A tryptophan, the second of an adjacent pair, stands on a helix of the ferric uptake regulation protein from Hydrogenophilus. Nearby, an alanine-rich helix ends in a loop. This surface is the target for a 74-residue minibinder.

Target sequence: MPQDPIAQTLARYGRVTAARWWALAILREAKQPLTPDELFAATTAATPKAPDRVTVYRALDWLVAKGLVRRIAASDRAARFEVASNNPAHAHFLCTTCGRTWCLPPHPTPWPPLPDGFVPREAELVIRGQCAHCH

Starting binder: MSKAERDAERLIEMMEREGLKDQEEGTKRAMEKLPEISILGLAPMLRRAREYAKKNGVSYLEALRAVLEEEKRA

In silico complex, binder last:
């Protein structure tokens, strides 16, 4: 019988709060990275007892700090967030016209030479350009 | 019929089948049992349903049905 896998994951890193639970649950089901406002809107649509905006944003920061969620570099728009994958090679496409981002298939990402004692955990490739709807 | 409309129908059917009337419980169960449904894509309709239920004094499930019917007629 499946238990609450969101709660089980969170419990390994700290307290299981509603804000942390909903943020991770929604990001896991998202098909694309979300802004904090999109995450908050989805949370408020999902439950009448949604945490307030500040609490959701703090949960998001906590998830990033624990490595469960990654922050994707923003241009002139709000940062976007997604569940951190176990795949160290990860790529995104950022449309510079509409601001949308897409997760691209995994690909080999060579690590550059690192100083002694540095331990790499992940690398990110961001491809900037125009999506099919913006060119 | 849009994907959001199809997703709403599946959510309503699941909630009816399982006797769920509560919004939060319905959403959590859908995330568990209906992985093909996009909660993000449903968000506008779910918000309208909660507002409709409050304004008209009806259950969330009744409100969701009414909002879905409005969407299908548009």
């Amino acid at each position: 019988m499946p238990q609450d896998p969101i709660a089980q994951t969170l419990a390994r890193y700290g307290r299981v709060t509603a804000a942390r639970w909903w943020a991770l649950a929604i990001l896991r089901e998202a098909k694309q990275p979300l802004t904090p406002d999109e995450l908050f809107a989805a949370t408020t649509a999902a439950t009448p007892k949604a945490p307030d905006r500040v609490t959701v944003y703090r949960a998001l920061d906590w998830l990033v700090a624990k490595g469960l969620v990654r922050r994707i570099a923003a241009s002139d728009r709000a940062a976007r967030f997604e569940v951190a994958s176990n795949n160290p090679a990860h790529a995104h496409f950022l449309c510079t016209t509409c601001g949308r981002t897409w997760c691209l298939p995994p690909h080999p990402t060579p690590w550059p030479p690192l100083p002694d004692g540095f331990v790499p955990r992940e690398a990110e490739l961001v491809i900037r350009g125009q999506c099919a709807h913006c060119h | 019929m849009s994907k959001a409309e199809r997703d709403a129908e599946r959510l309503i059917e699941m909630m009816e089948r399982e006797g769920l009337k509560d919004q939060e419980e319905g959403t959590k169960r859908a995330m568990e049992k209906l992985p093909e449904i996009s909660i993000l894509g449903l968000a506008p309709m779910l918000r309208r349903a909660r507002e409709y239920a409050k304004k008209n004094g009806v259950s969330y499930l009744e409100a969701l049905r009414a909002v879905l019917e409005e969407e299908k007629r548009a």

All structures and binding effects here are computed predictions, and none is an experimental measurement.

At the start, the binder's second helix lies across target Trp22, and its third helix meets the end of the alanine-rich helix around target Ala45. Each design is made from the best design so far and compared with it.

Tell me whether Gln23→Ser, Lys28→Met and Glu32→Ile, all in the binder's second helix, together strengthen or weaken its hold on the target.

Prediction: They weaken it. Ser23 loses glutamine's hydrogen bond to the backbone of target Ala45 and only grazes Pro48. Met28 keeps both target tryptophans and adds Ala18, while Ile32 reaches Asp4 and Trp21. The binder shifts, however, and gives up hydrogen bonds to target Ala46 and Thr47. No single swap can be blamed.

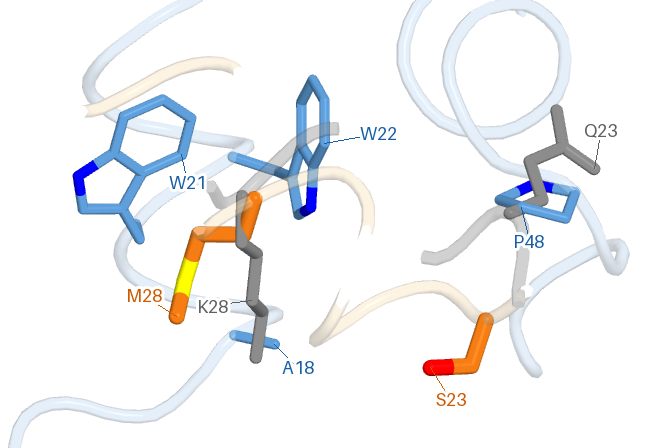
Lys28→Met and Gln23→Ser near target Ala18, Trp21, Trp22 and Pro48, with old side chains gray, new ones orange and target residues blue. Each close-up shows one of several predicted models, with close polar atoms joined by dashes; a bond that most other predictions lack is treated as absent in the text.

Statement: Lys28→Asp would impair recognition of the target. True?

Prediction: True, and severely. This second-helix lysine lies against target Trp21 and Trp22, and with aspartate the binder cannot be placed reliably. A short, negative side chain is probably a poor substitute for a long, positive one beside aromatic rings.

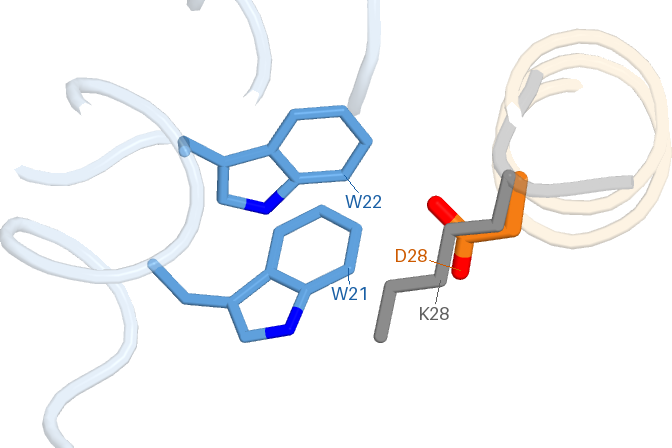
Lys28→Asp, overlaid on the earlier pose beside target Trp21 and Trp22.

My colleague thinks that Glu24→Phe, in the second helix, weakens binding. Do you agree?

Prediction: Yes, greatly. Glutamate rests on target Trp22 and hydrogen-bonds to Thr47, whereas the variant finds no convincing position. Phenylalanine cannot make that bond, and its ring may be too bulky here.

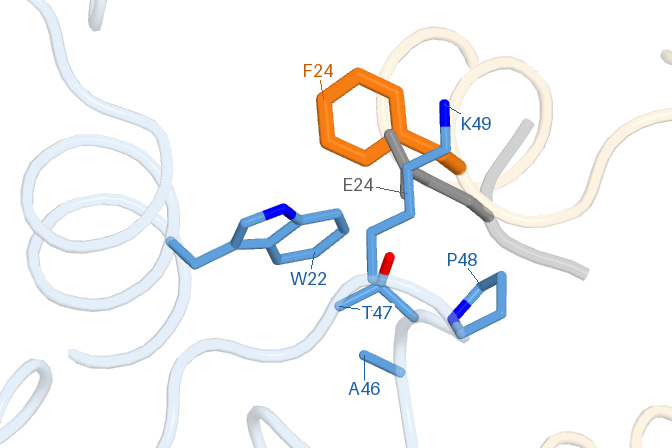
Glu24→Phe with target Trp22 and Ala46 through Lys49.

With Thr27→Val, also in the second helix, does the design bind the target better or worse?

Prediction: Far better, and the swap is kept. Threonine touches target Trp22 and Ala46 and hydrogen-bonds to the Ala46 backbone. Valine retains only Trp22, but binder Gln23 now bonds to that backbone, and binder Met31 gains target Ala25. Exchanging a hydroxyl for a methyl plausibly suits the tryptophan's nonpolar face while a neighbor takes over the polar work.

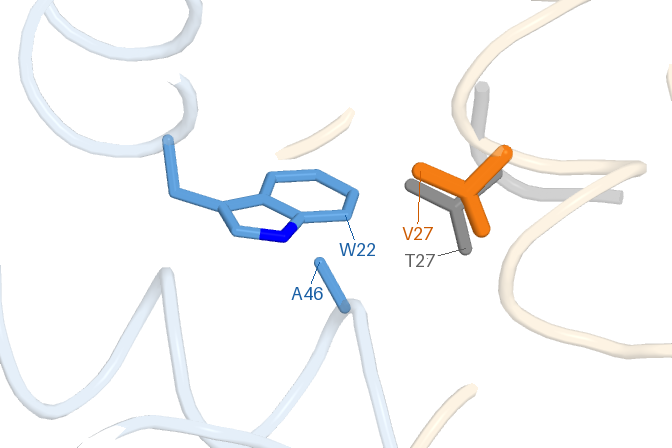
Thr27→Val beside target Trp22 and Ala46.

Statement: Ile39→His, in the loop before the binder's third helix, would impair recognition. True?

Prediction: True, by a wide margin. Isoleucine lies against target Glu29 and bonds to it through its own backbone. Histidine leaves the complex uncertain. It has the same backbone, so isoleucine's shape or nonpolar character may be what positions the loop.

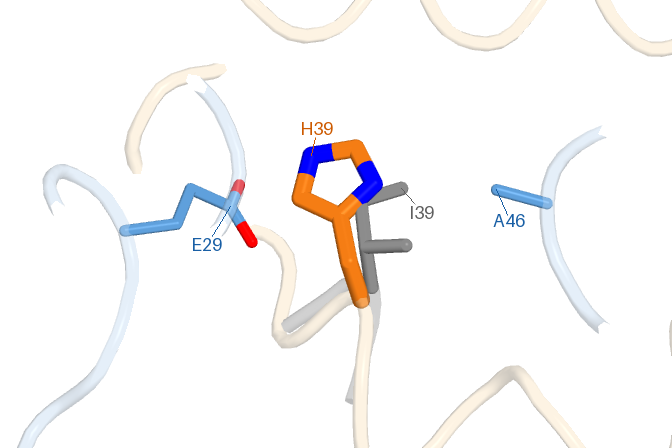
Ile39→His, overlaid on the earlier pose near target Glu29 and Ala46.

Is my colleague right that Leu46→Phe, in the third helix, makes a poorer binder?

Prediction: No, binding is comparable, and leucine stays. Either side chain rests on target Ala45, so the larger ring appears to be tolerated. Binder Arg50 gains a hydrogen bond to the Ala45 backbone, without clear benefit.

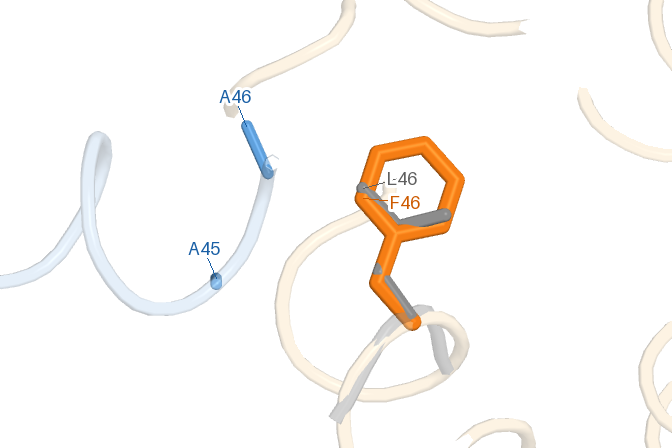
Binder Leu46→Phe beside target Ala45 and Ala46.

Tell me whether the loop swap Ile39→Arg helps or harms binding.

Prediction: It does great harm. Arginine might seem a natural partner for target Glu29, but isoleucine's contacts with that residue give way to no dependable arrangement. As with histidine, the loop seems to miss a compact nonpolar side chain.

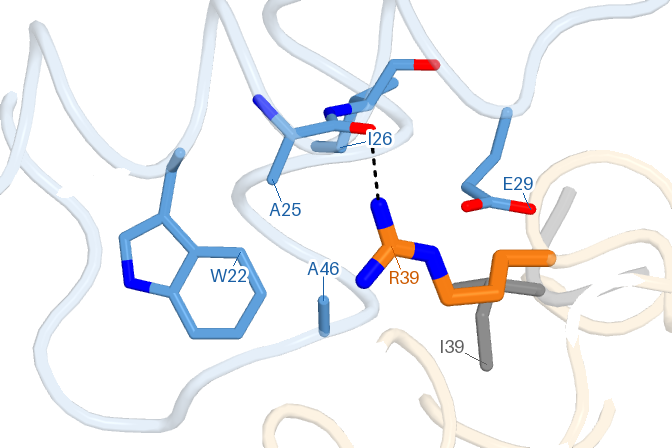
Ile39→Arg with target Trp22, Ala25, Ile26, Glu29 and Ala46.

Statement: Glu24→Asp and Glu32→Ala in the second helix, with Ser38→Ile in the loop, would impair recognition. True?

Prediction: Not true; recognition improves, and all three are carried forward. Asp24 keeps the bond to target Thr47 and leans on Lys49 instead of Trp22. Ala32 meets target Asp4, where glutamate only brushed Gln3. Ile38 settles against target Glu29, which serine hardly reached. Binder Leu40 also leaves target Leu34 for Glu29, adding a backbone hydrogen bond, and binder Lys33 meets target Gln3. A closer fit around Glu29 may help, but the credit belongs to the set.

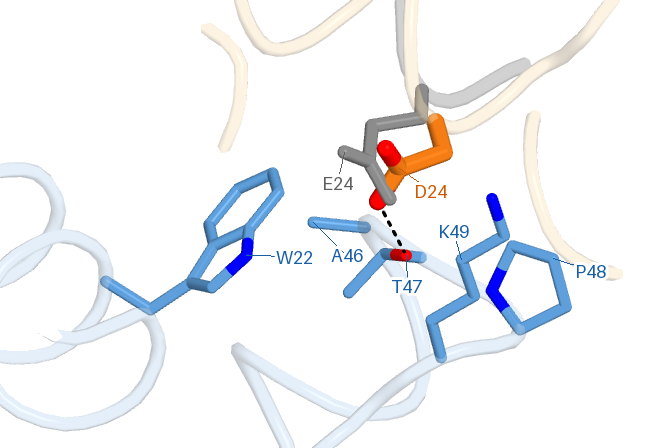
Glu24→Asp with target Trp22 and Ala46 through Lys49.

A colleague expects weaker binding from Leu40→Lys, at the start of the third helix. What is your opinion?

Prediction: Much weaker, as your colleague expects. Leucine covers target Glu29 and Ala30 while its backbone bonds to Glu29. With lysine, no trustworthy complex emerges, suggesting that nonpolar packing matters more here than an opposite charge.

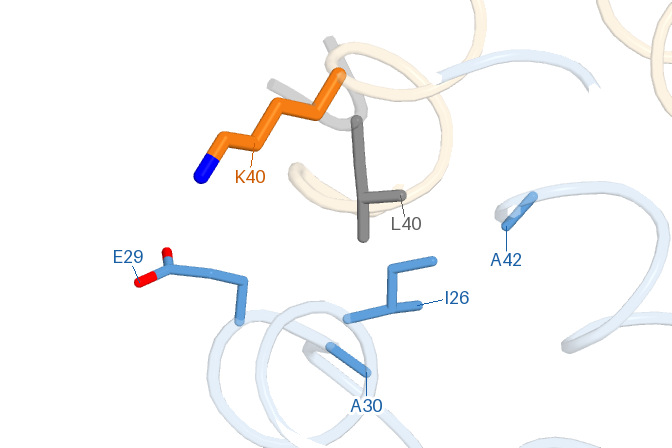
Leu40→Lys among target Ile26, Glu29, Ala30 and Ala42.

Is binding stronger or weaker with Val27→Asn in the second helix?

Prediction: Far weaker. Asparagine bonds to the backbone of target Ala46 but gives up valine's contact with Trp22, and binder Arg47 loses target Ala45. Threonine makes that bond too and also trails valine, so this position appears to favor nonpolar contact.

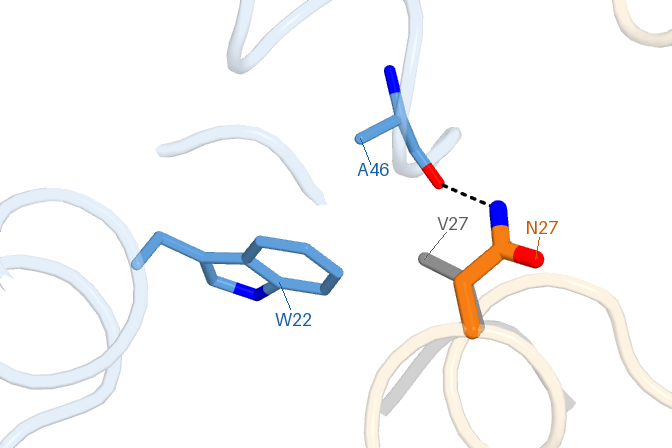
Val27→Asn beside target Trp22 and Ala46.

Statement: Lys28→Met on its own would impair recognition. True?

Prediction: True, markedly so. Methionine touches target Trp21 and Trp22 just as lysine does. Elsewhere, binder Asp24 and Arg50 lose their hydrogen bonds to target Thr47, although Asp24 gains a salt bridge to Lys49. Lysine's positive charge may attract the aromatic rings, something neither methionine nor aspartate can supply.

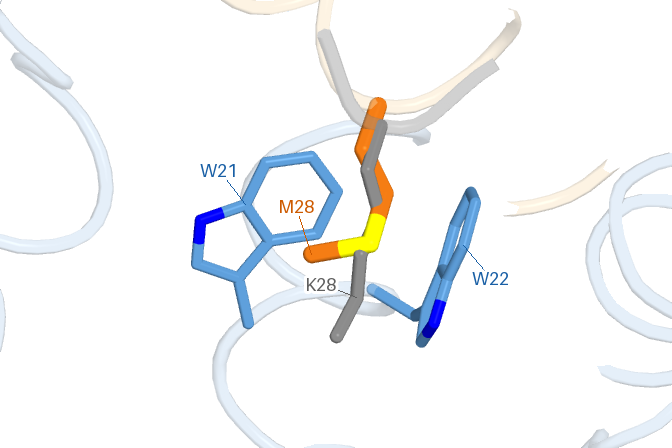
Lys28→Met against target Trp21 and Trp22.

My colleague suspects that Ala4→Arg in the binder's first helix, with Val27→Asn and Arg29→Thr in its second, weakens binding. Is that so?

Prediction: Yes, substantially. The binder has no well-defined placement. Its positions 4 and 29 had no lasting target contact, whereas Val27 sat on Trp22. Val27→Asn is the likely culprit because it is harmful alone, though the others may contribute.

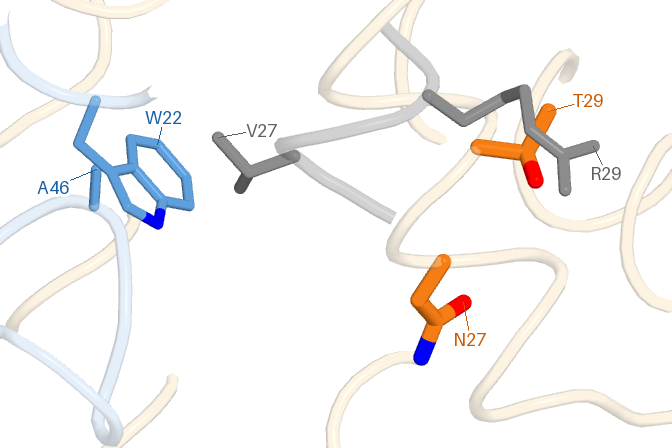
Val27→Asn and Arg29→Thr, overlaid on the earlier pose with target Trp22 and Ala46.

Tell me how binding fares with Gln23→Ala in the second helix, Ile38→Leu in the loop and Leu46→Phe in the third helix.

Prediction: Far worse, with the docking left in doubt. Alanine cannot reproduce glutamine's bonds to the backbone of target Ala45 and Ala46, and leucine may fit target Glu29 less well than isoleucine. Leu46→Phe was neutral earlier, which points toward the other two swaps without separating them.

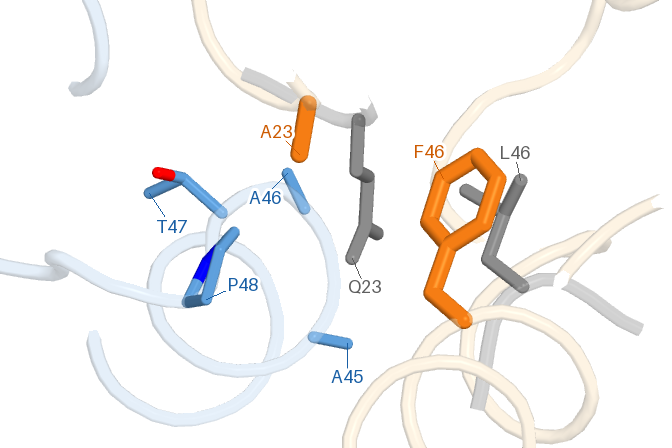
Binder Gln23→Ala and Leu46→Phe with target Ala45 through Pro48.

Statement: Asp24→Glu in the second helix, with Ile37→Val and Ile38→Leu in the loop, would impair recognition. True?

Prediction: True, and badly, although each swap is conservative. Glu24 keeps target Lys49 but lacks the bond to Thr47. Val37 loses a faint touch on target Glu29, and Leu38 leaves Glu29 for Ala46. Contacts with target Gln3 and Asp4 also go, as does binder Arg50's bond to Ala45. Length and branching seem to matter, but the individual effects are unresolved.

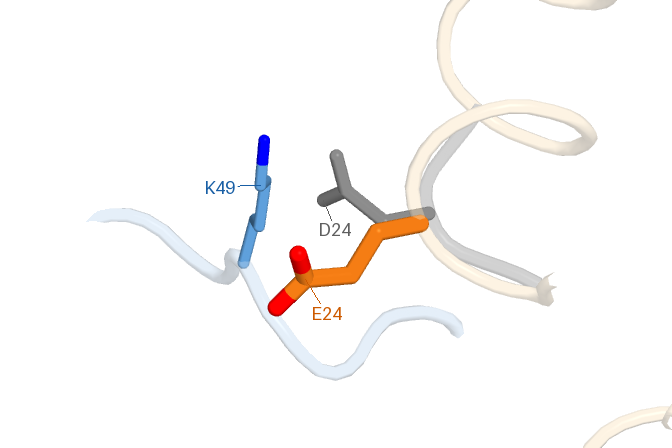
Asp24→Glu beside target Lys49, with the old binder overlaid on the new pose.

Would Arg50→Gly, in the third helix, weaken binding as my colleague believes?

Prediction: Yes, sharply. Arginine bonds to the backbone of target Thr44, Ala45 and Thr47 and lies against Pro48. Carbonyl oxygens exposed at a helix end suit its positive, hydrogen-donating tip. Glycine removes that side chain and may loosen the binder's helix, and no credible binding mode remains.

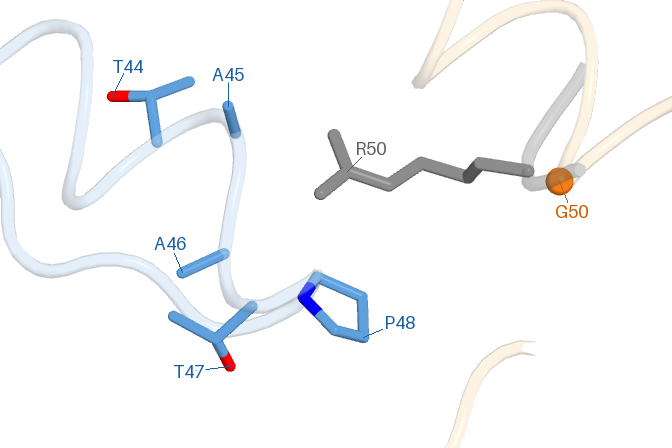
Arg50→Gly with target Thr44 through Pro48.

Does the design with Arg50→Lys bind the target better or worse?

Prediction: Much worse, with no settled position on the target. The charge is preserved, but lysine's single amino group probably cannot span the target's Thr44, Ala45 and Thr47 backbone as arginine's broad guanidinium group does.

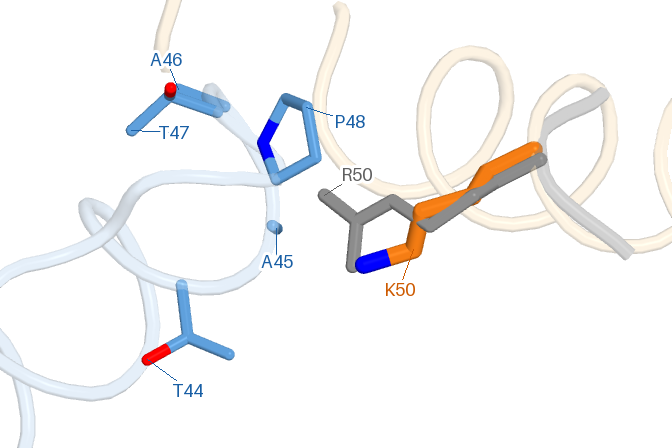
Arg50→Lys with target Thr44 through Pro48.

Statement: Leu34→Tyr, in the binder's loop, would impair recognition. True?

Prediction: Not true; recognition improves, and tyrosine is kept. Neither residue makes sustained contact with the target, and binder Lys33 loses its touch on target Gln3. The contacts do not explain the gain, although tyrosine might steady the loop.

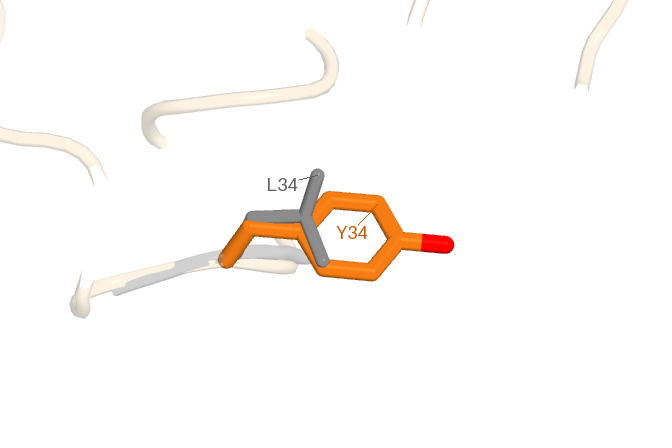
Binder Leu34→Tyr, with no target residue close enough to be drawn.

My colleague thinks that Leu46→Ala, in the binder's third helix, reduces binding. Would you agree?

Prediction: Yes, by a great deal. Leucine rests on target Ala45, and with alanine the binder's placement becomes unreliable. Since phenylalanine was tolerated, the position probably needs enough nonpolar bulk to reach the target or support the binder's own fold.

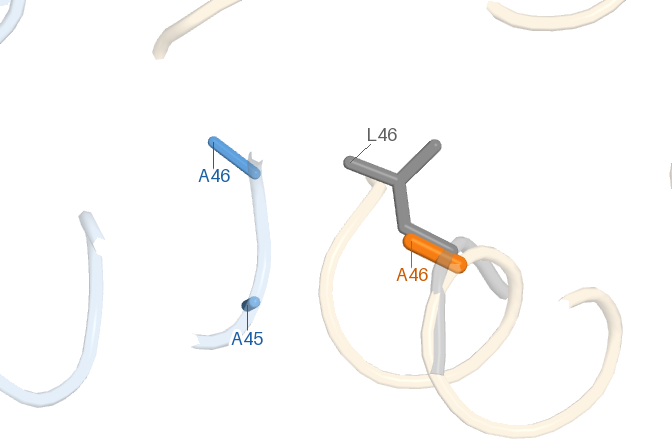
Binder Leu46→Ala, overlaid on the earlier pose beside target Ala45 and Ala46.

The best design overall carries Glu24→Asp, Thr27→Val, Glu32→Ala, Leu34→Tyr and Ser38→Ile. It is predicted to bind far better than the starting binder, and its interface is modelled with confidence.

Final binder: MSKAERDAERLIEMMEREGLKDQDEGVKRAMAKYPEIIILGLAPMLRRAREYAKKNGVSYLEALRAVLEEEKRA

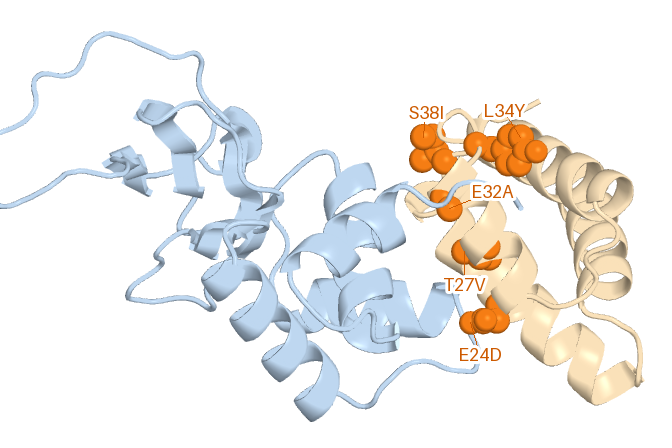
The final complex, with the target pale blue, the binder pale orange and side chains that differ from the start as orange spheres.

At the target's Trp21 and Trp22, the predictions favor a small nonpolar valine at binder position 27 and a long, positive lysine at 28, with Met31 stretching from Trp22 to Glu29. Around target Glu29 they favor nonpolar Ile38, Ile39 and Leu40, with the binder's backbone supplying the hydrogen bonds. Along target Thr44 through Lys49 they favor precisely placed hydrogen bonds from binder Gln23, Asp24 and Arg50, backed by a bulky nonpolar residue at 46. Binder Tyr34 helps without steady contact, while the evidence for Gln23, Asp24, Ala32 and Ile38 comes only from combined swaps.

The predictions disfavor polar side chains at binder position 27, loss of the positive charge at 28, phenylalanine at 24, alanine at 46, and even lysine in place of Arg50. They also disfavor trading the nonpolar residues at 39 or 40 for polar or positive ones, however inviting the target's glutamate looks.